# Mutating an antibody Fv against a Paenibacillus BppU N-terminal domain-containing protein

The surface this antibody covers is a patch of strands and adjoining loops, rich in threonine and dotted with small hydrophobic residues and lysines. It belongs to a BppU N-terminal domain-containing protein from Paenibacillus, of which this sequence may be just one domain.

Target: MAMKNQNFEMFAGDTKNVTVTVTGVDLTGASVKWAMKKSIYNAEPDVYKDTLTGVTITAPDKFVIAFKPADTAALSGGFYHEAEVTDASGNVSTLLSGTITVNRSGV

Starting Fv: VH: QVQLKESGPGLVAPSQSLSITCTVSGFSFTSSADNWIRQPPGKGLEWLGMIYYNGGTEYNSALKSRLSITKDNSKSQVFLKMNSLQTDDTARYYCARESDSDELAGVLAYWGQGTLVTVSA VL: DIQMTQTTSSLSASLGDRVTISCRASHDIYGFLNWYQQKPDGTLKLLIYYADELYSGVPSRFSGSGSGTDYSLTISNLEQEDVATYFCQQFNRPPRTFGGGTKLEIK

The predicted pose of the binder on its target:
């Protein structure tokens, strides 16, 4: 079952590492896809990361999202985000969902 | 205070197996991962693999067929086994433990002193 | 696999100098990089984590920087105790490879 209401805030243009803790799944040998969107109905994510590009699995229940300044420098306001896992056996499931608030930087 | 100590055989003949024990002592053992690293004489560090608290493992793909990492949480011990040793497996073998804090996830905060293993006929 | 290259294998400097040790990744590693110090007796210690965070108890004359594929460790006001070999390590994805090391000597 996906973890809902995983909400956090950040400032546009920050370098930021976000650790996500999950339940009910073993991330050993898995891959993770993560995206944030202004609307869940948008075809293209505003930010996309995966275990090849900006996500690292650090524990069986944890992964880290690395935000670069360019990922969010032009963004502000509320975004929907979610992650999907493909486990070591090839099973695909929604891992979490929630909202991200991107606060406008004054610089 | 976390302390790690490796214990191994010292001298091993080619084609035999290596077994090294890492004994971990101190506070806070609840969710840390343990890594194995080796250093051939005069050379750099090579990551061999790791084991999470729950027993899940990751291995260096170049060595995966010869490696096994296991643990006994009740004894605070982590084990490295390597099969089919050759002379170029001569190295100092280190265990290292990650911190259990989210800030230091993936970071080798604690190191043993290393144990020298020589593979020689 | 991600290859980590420290092209300078040996570096000689004077007490009080500022030295910079470089580390290059074959692929973007998103700041998932640590720096370790190995003393001549073989003892290993963490210095910098996540590219630029100073580990507790490490002198403030050590600093890390970089992004993408290019990272560096800087030691300002070099002291005799800094005689060591310095290794970078990426942990973006397994295998968690080390650079070849840079040996620092005082002349």
């Amino acid at each position: 079952m996906a973890m809902k209401n995983q909400n956090f805030e950040m400032f546009a243009g920050d370098t930021k590492n976000v650790t996500v803790t999950v339940t009910g799944v073993d991330l050993t040998g898995a891959s993770v896809k993560w995206a944030m969107k202004k609307s869940i109905y948008n075809a293209e994510p505003d930010v996309y990361k995966d275990t090849l590009t900006g996500v690292t699995i650090t524990a069986p229940d944890k992964f880290v999202i690395a935000f670069k300044p360019a990922d969010t420098a032009a963004l502000s306001g509320g975004f929907y985000h979610e992650a999907e896992v493909t486990d070591a056996s090839g099973n695909v499931s929604t891992l979490l969902s929630g909202t991200i608030t991107v606060n406008r930087s004054g610089v | 205070q976390v302390q790690l100590k490796e214990s191994g055989p010292g001298l091993v003949a080619p084609s035999q197996s290596l077994s090294i024990t890492c004994t971990v002592s101190g506070f806070s053992f609840t969710s840390s991962a343990d890594n194995w690293i080796r250093q051939p004489p005069g050379k750099g560090l090579e990551w061999l693999g790791m084991i999470y608290y729950n027993g899940g493992t990751e291995y260096n793909s170049a060595l995966k067929s010869r490696l096994s990492i296991t643990k006994d949480n009740s004894k605070s011990q982590v084990f490295l086994k390597m099969n089919s040793l050759q002379t170029d497996d001569t190295a100092r073998y280190y265990c290292a433990r990650e911190s259990d804090s989210d800030e230091l996830a993936g970071v080798l905060a604690y190191w043993g002193q290393g144990t020298l293993v020589t593979v020689s006929a | 696999d991600i290859q980590m290259t420290q092209t300078t294998s040996s570096l000689s400097a004077s007490l009080g100098d500022r030295v910079t040790i470089s580390c290059r990744a074959s692929h973007d590693i998103y700041g998932f990089l640590n720096w370790y110090q190995q003393k001549p007796d073989g003892t290993l210690k963490l210095l910098i984590y996540y590219a630029d965070e100073l580990y507790s108890g490490v002198p403030s004359r050590f600093s890390g920087s970089g992004s993408g594929t290019d990272y560096s460790l800087t030691i300002s006001n070099l002291e005799q105790e800094d005689v060591a070999t310095y290794f970078c390590q990426q942990f973006n994805r397994p295998p968690r490879t080390f650079g070849g090391g840079t040996k620092l000597e005082i002349k």

Every structure and outcome here is a computer prediction, with no experimental confirmation. Numbering is sequential along each chain. Binder residues carry VH or VL, and unprefixed residues belong to the target. Each round starts from the best design so far and is compared with it, and mutations carry forward only where stated.

## Round 1: VH Tyr52Ser

VH Tyr52, in CDR-H2, rests against Thr28, Ala59 and Pro60. With serine there, the binder is predicted to hold the target far less firmly. The complex no longer settles into a reliable pose. Serine is probably too small to replace a ring that spans two separate stretches of the target chain.

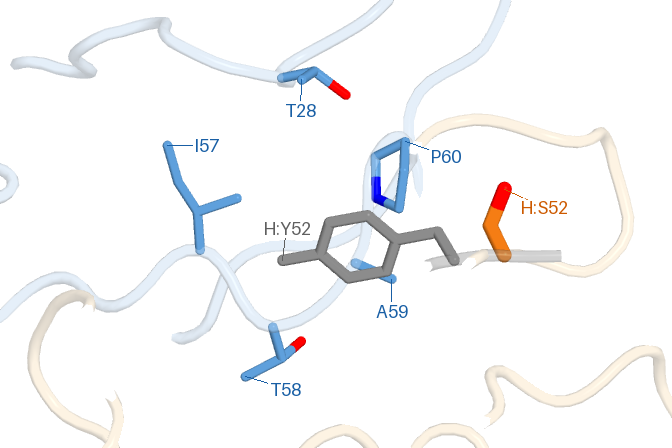
VH Tyr52Ser near Thr28, Ala59 and Pro60, with the old side chain in gray, the new one in orange and target residues in blue. Throughout, dashed lines are the polar contacts of just the one model drawn; some don't hold up in repeat predictions, and the text doesn't count them.

## Round 2: VH Tyr52Ala/VL Phe32Gln

VH Tyr52 covers Thr28, Ala59 and Pro60, while VL Phe32 in CDR-L1 lies over Thr56, Val64 and Ala66. In silico, the pair looks like a major downgrade, with no dependable pose. Both mutations remove rings from largely nonpolar contacts. Given round 1, the VH change could be enough, so the cost of VL Phe32Gln is unknown.

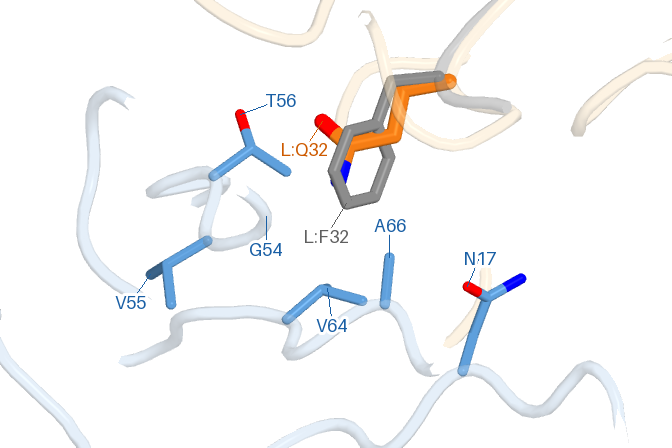
VL Phe32Gln laid onto the earlier design's pose, near Thr56, Val64 and Ala66.

## Round 3: VL Phe91His

VL Phe91, in CDR-L3, leans against Thr56 and hydrogen-bonds to it through its own backbone. The call for histidine is that predicted binding is flat. The new ring only grazes Thr56, but VL Asn92 gains a hydrogen bond there, which may compensate. Elsewhere, VH Asp102 loses touch with Thr19 and VL Tyr50 with Asn17.

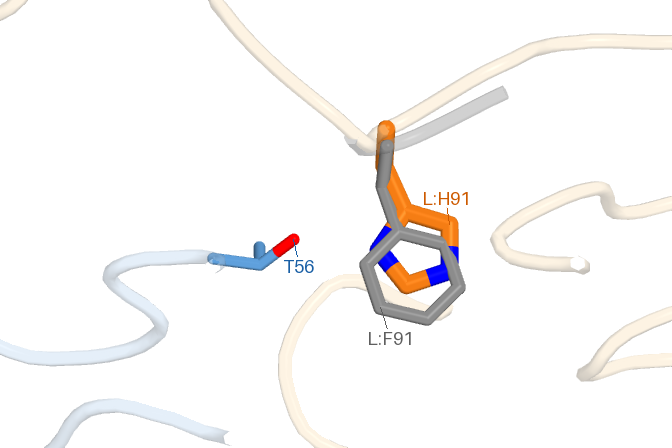
VL Phe91His beside Thr56.

## Round 4: VH Asn54Tyr/VH Thr57Ile

In CDR-H2, VH Asn54 touches Pro60 and VH Thr57 just brushes Thr28. With both mutations, the modelled grip is far weaker, and the binder's placement becomes uncertain. Bulkier, more hydrophobic side chains might crowd this edge or reshape the loop, but neither mutation can be singled out.

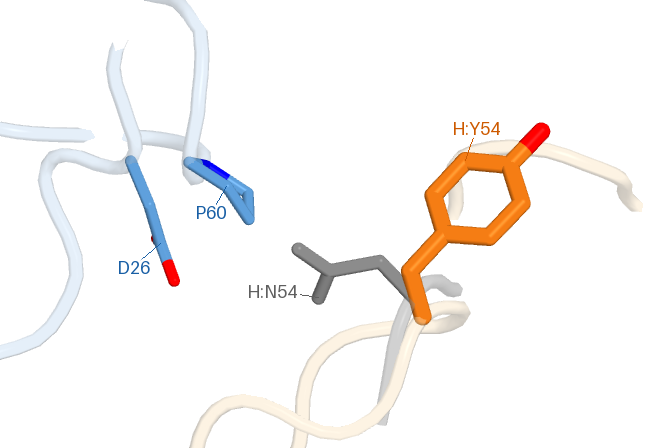
VH Asn54Tyr near Asp26 and Pro60.

## Round 5: VL Tyr30Phe

VL Tyr30, in CDR-L1, lies against Thr53, Gly54 and Lys68. Checked in silico, phenylalanine looks like a wash. It keeps the same contacts, suggesting that the ring does the work and the hydroxyl adds little.

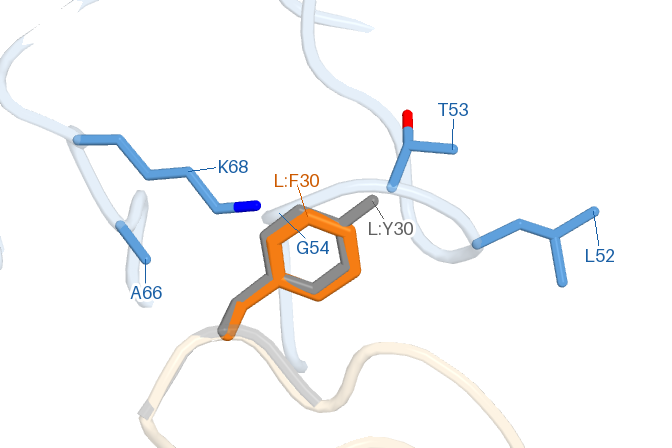
VL Tyr30Phe near Thr53, Gly54 and Lys68.

## Round 6: VH Asp102Lys/VL Asn92Asp

VH Asp102, in CDR-H3, touches Thr19 and forms a salt bridge with Lys62. VL Asn92, in CDR-L3, hydrogen-bonds to Thr56 through its backbone. Predicted binding for the pair is sharply down, and no trustworthy pose emerges. The VH lysine would face a like charge at Lys62, while the VL aspartate cannot donate side-chain hydrogen bonds to nearby carbonyls. Either or both could be responsible.

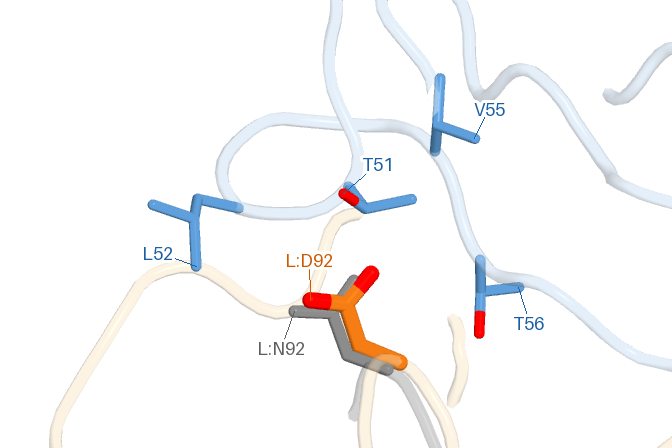
VL Asn92Asp laid onto the earlier design's pose, near Thr51, Leu52, Val55 and Thr56.

## Round 7: VH Ser32Ala/VL Arg93Pro

VH Ser32, in CDR-H1, has no consistent target contact, while VL Arg93 in CDR-L3 rests on Leu52. With these mutations, the binder is expected to hold the target less firmly, and its pose is uncertain. Proline removes a long side chain and constrains the loop backbone, making it a plausible cause, though the VH change is not ruled out.

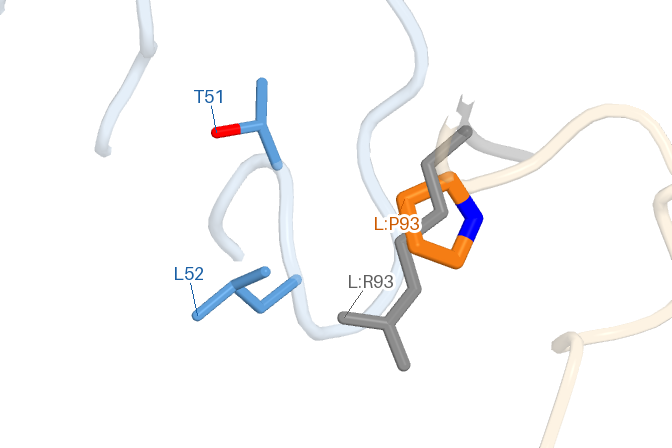
VL Arg93Pro near Thr51 and Leu52.

## Round 8: VH Tyr52Trp

The VH Tyr52 ring spans Thr28, Ala59 and Pro60. In the computed comparison, tryptophan looks like an upgrade. It keeps those contacts and adds Thr58, so the broader indole probably covers this patch more fully. VH Trp52 joins the best design so far.

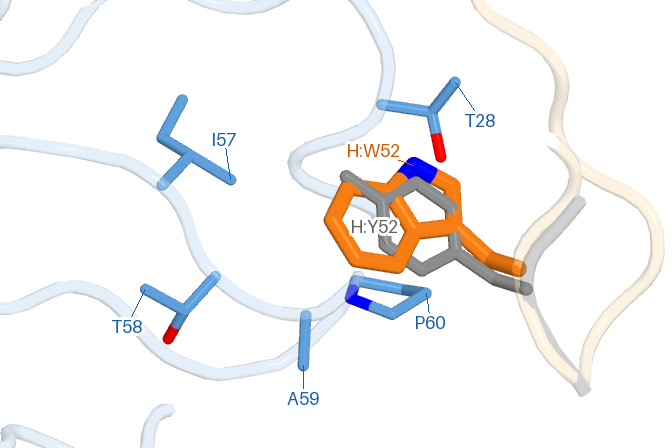
VH Tyr52Trp near Thr28, Thr58, Ala59 and Pro60.

## Round 9: VH Trp52Thr

VH Trp52 sits against Thr28, Thr58, Ala59 and Pro60. The call for threonine is that predicted binding is far down. As with serine, no reliable pose appears. A short, branched side chain apparently cannot stand in for an aromatic face here.

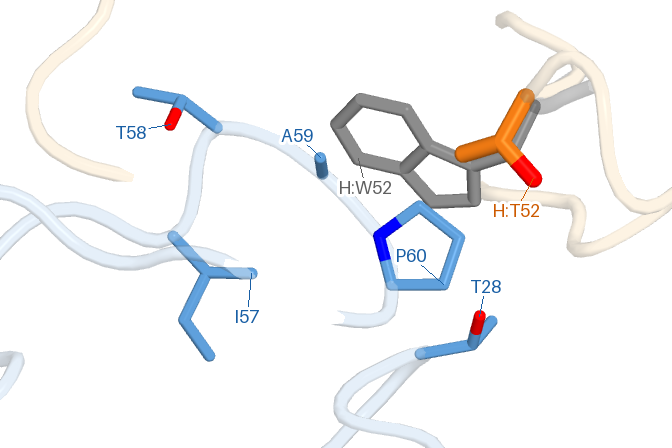
VH Trp52Thr laid onto the earlier design's pose, near Thr28, Thr58, Ala59 and Pro60.

## Round 10: VL Asn92Gln

VL Asn92 meets the target through a hydrogen bond from its own backbone to Thr56. With glutamine, the binder is predicted to hold the target far more firmly. That bond stays, and the side chain now hydrogen-bonds to the backbone of Thr51, Gly54 and Val55. One extra methylene seems to bring the amide within reach of this turn, where it can both donate and accept. VL Gln92 is kept.

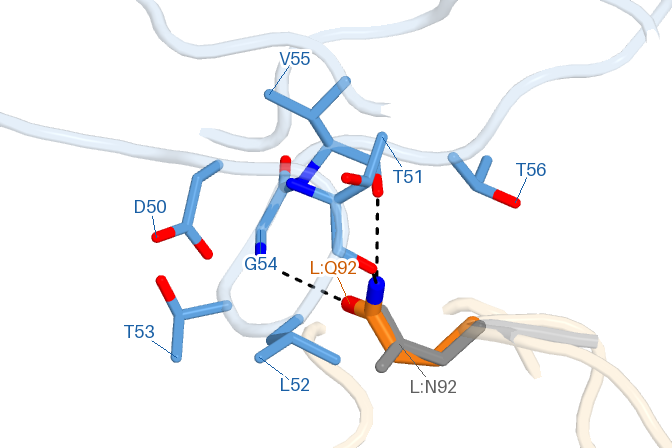
VL Asn92Gln near Thr51, Gly54, Val55 and Thr56.

## Round 11: VL Tyr30Leu

VL Tyr30 covers Thr53, Gly54 and Lys68. In silico, leucine looks like a downgrade. It touches Gly54 and Ala66 but gives up Thr53 and Lys68. VL Phe32 also loses Gly54 and Ala66, and VH Ala105 loses Thr58. New hydrogen bonds from VL Gln92 to Thr56 and from VL Arg93 to the Leu52 backbone do not make up the difference. Since phenylalanine is tolerated, a flat ring probably matters more than hydrophobicity alone.

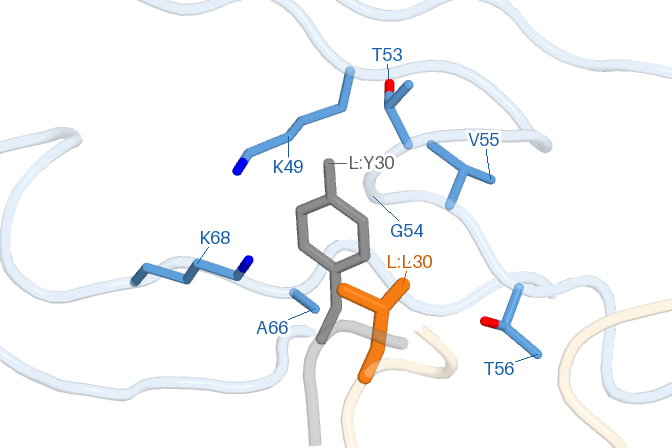
VL Tyr30Leu near Thr53, Gly54, Ala66 and Lys68.

## Round 12: VL Tyr30Arg

The starting point is again the VL Tyr30 ring against Thr53, Gly54 and Lys68. For arginine, computed binding is steeply down. It keeps Gly54 and forms a salt bridge with Asp71, but sits close to the positive Lys49. Neighboring VL residues gain contacts along Leu52, Thr53 and Val55, while VH Asp102 loses its packing with Lys62. Losing the ring and adding repulsion likely outweigh the new salt bridge.

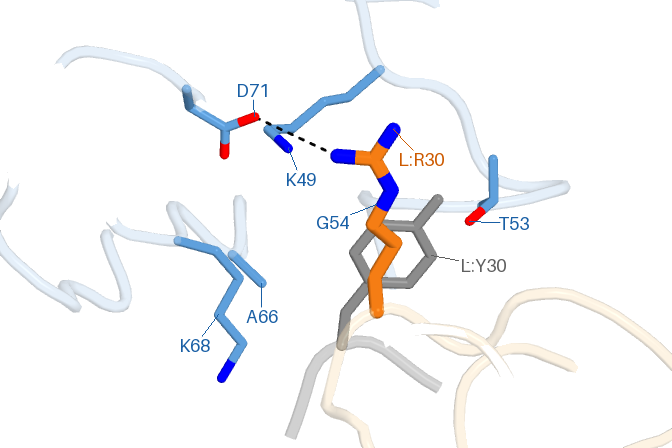
VL Tyr30Arg near Lys49, Gly54, Lys68 and Asp71.

## Round 13: VL Gln92Lys

VL Gln92 hydrogen-bonds to the backbone of Thr51, Gly54 and Val55, and through its own backbone to Thr56. With lysine, the predicted hold is much weaker. Lysine still bonds to Thr56 and the backbone of Thr51, Thr53 and Val55, but misses Gly54. VH Tyr53 gains a hydrogen bond to Asp61, while VL Phe91 loses its backbone bond to Thr56, VL Phe32 loses Gly54 and VH Trp52 loses Thr28. A longer, charged group that can only donate probably fits the turn poorly and shifts the wider interface.

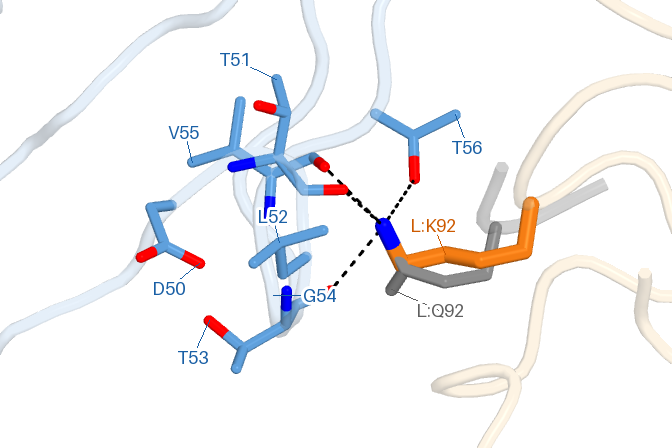
VL Gln92Lys near Thr51, Thr53, Gly54, Val55 and Thr56.

## Round 14: VH Ala105Asn

VH Ala105, in CDR-H3, sits against Thr58. Checked computationally, asparagine looks like a downgrade. It still touches Thr58 but gains no hydrogen bond, and VH Trp52 loses its own contact with that threonine. The larger polar group may crowd a spot that suits a methyl.

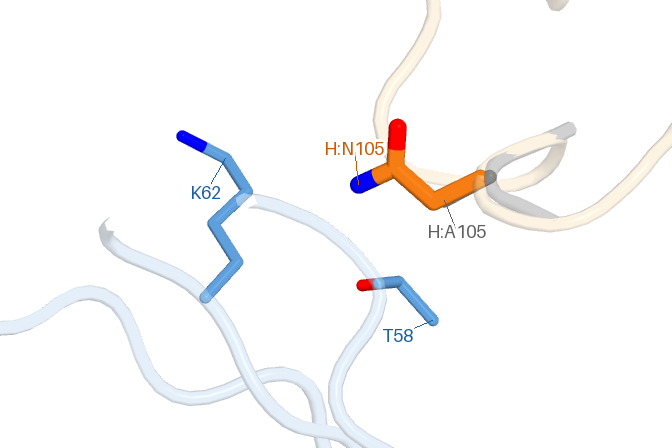
VH Ala105Asn near Thr58 and Lys62.

## Round 15: VH Val107Ala/VL Glu53Asn

Neither VH Val107 in CDR-H3 nor VL Glu53 in CDR-L2 makes lasting contact with the target. The call for the pair is that predicted binding is up. The replacements make no lasting contact either, so the interface does not explain the gain. Loop shape or the removed charge might contribute, but neither mutation is tested alone. Both carry forward.

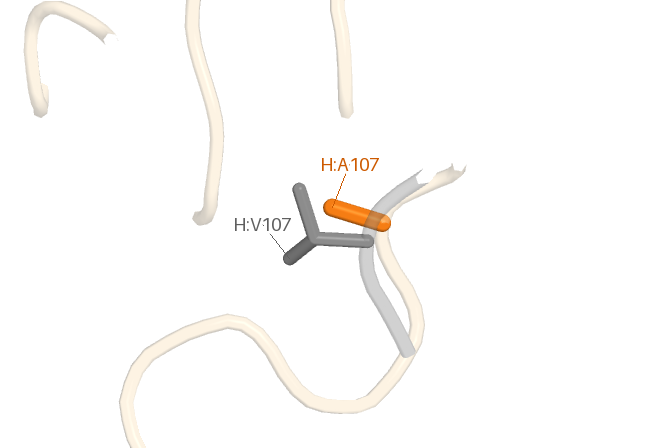
VH Val107Ala, with no target residue close enough to be drawn.

## Round 16: VH Trp52Tyr

In the best design so far, VH Trp52 contacts Thr28, Ile57, Thr58, Ala59 and Pro60. With tyrosine restored, the binder is predicted to hold the target about as firmly. The smaller ring gives up Ile57 and Thr58, while VL Phe32 gains Val55 and VL Tyr50 gains Asn17. Tryptophan stays, but its earlier advantage seems to depend on the rest of the design.

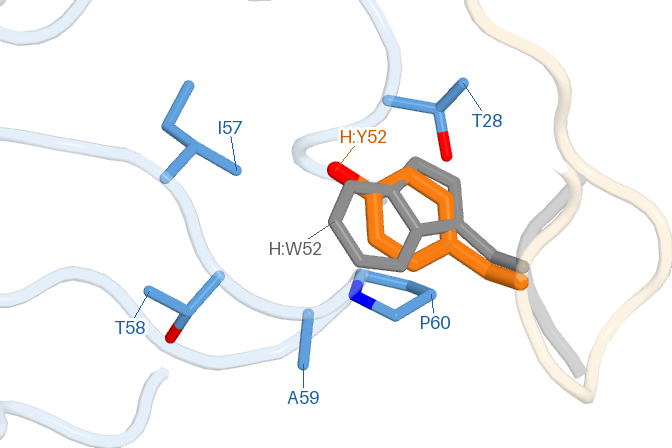
VH Trp52Tyr near Thr28, Ile57, Thr58, Ala59 and Pro60.

## Round 17: VH Gly56Thr

VH Gly56, in CDR-H2, only skims Thr28. In silico, threonine looks like a downgrade. It makes fuller contact with Thr28, but VH Trp52 loses Ile57. The added side chain may nudge the loop away or restrict a backbone shape that glycine allows.

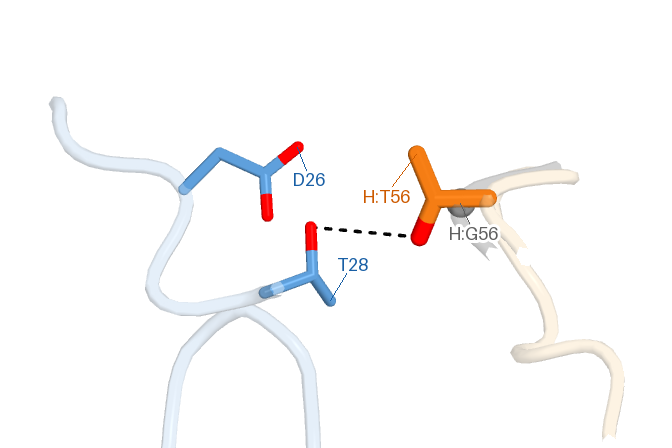
VH Gly56Thr near Asp26 and Thr28.

## The resulting design

The best design overall comes from round 15 and carries VH Tyr52Trp/VH Val107Ala/VL Glu53Asn/VL Asn92Gln. Its predicted binding is far stronger than that of the starting Fv, and its interface is modelled with confidence.

Final Fv: VH: QVQLKESGPGLVAPSQSLSITCTVSGFSFTSSADNWIRQPPGKGLEWLGMIWYNGGTEYNSALKSRLSITKDNSKSQVFLKMNSLQTDDTARYYCARESDSDELAGALAYWGQGTLVTVSA VL: DIQMTQTTSSLSASLGDRVTISCRASHDIYGFLNWYQQKPDGTLKLLIYYADNLYSGVPSRFSGSGSGTDYSLTISNLEQEDVATYFCQQFQRPPRTFGGGTKLEIK

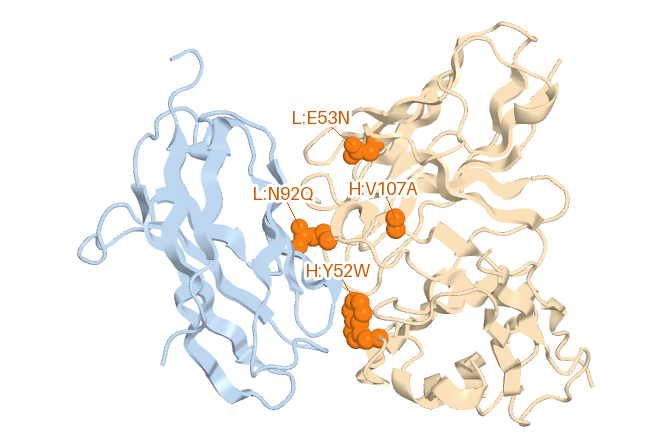
The whole final complex, with the target in pale blue, the binder in pale orange and side chains that differ from the start as orange spheres.

## What this target wants from a binder

The predictions favor aromatic rings on either side of a set of backbone hydrogen bonds. At VH 52, tryptophan or tyrosine covers Thr28, Ala59 and Pro60. At VL 30, tyrosine or phenylalanine covers Thr53, Gly54 and Lys68. VL Phe32 lies over Gly54, Thr56, Val64 and Ala66, though it is never changed alone.

The largest predicted gain comes from glutamine at VL 92, whose neutral amide reaches the backbone of Thr51, Gly54 and Val55. The backbones of VL 91 and VL 92 also bond to Thr56, and VL 91 tolerates histidine in the starting design.

In the final model, further support comes from a salt bridge between VL Asp28 and Lys68, and from VH Asp102 against Lys62 and VL Arg93 against Leu52. VH Asn54 hydrogen-bonds to Asp26, VH Glu58 to the Gly29 backbone and VL Arg96 to the Ile57 backbone. None of these is tested in isolation, and the favored VH Ala107/VL Asn53 pair remains unexplained.

The predictions also favor keeping VH Gly56 and VH Ala105 small. They argue against short side chains at VH 52, leucine or arginine at VL 30, and lysine at VL 92, even where a replacement brings new contacts of its own.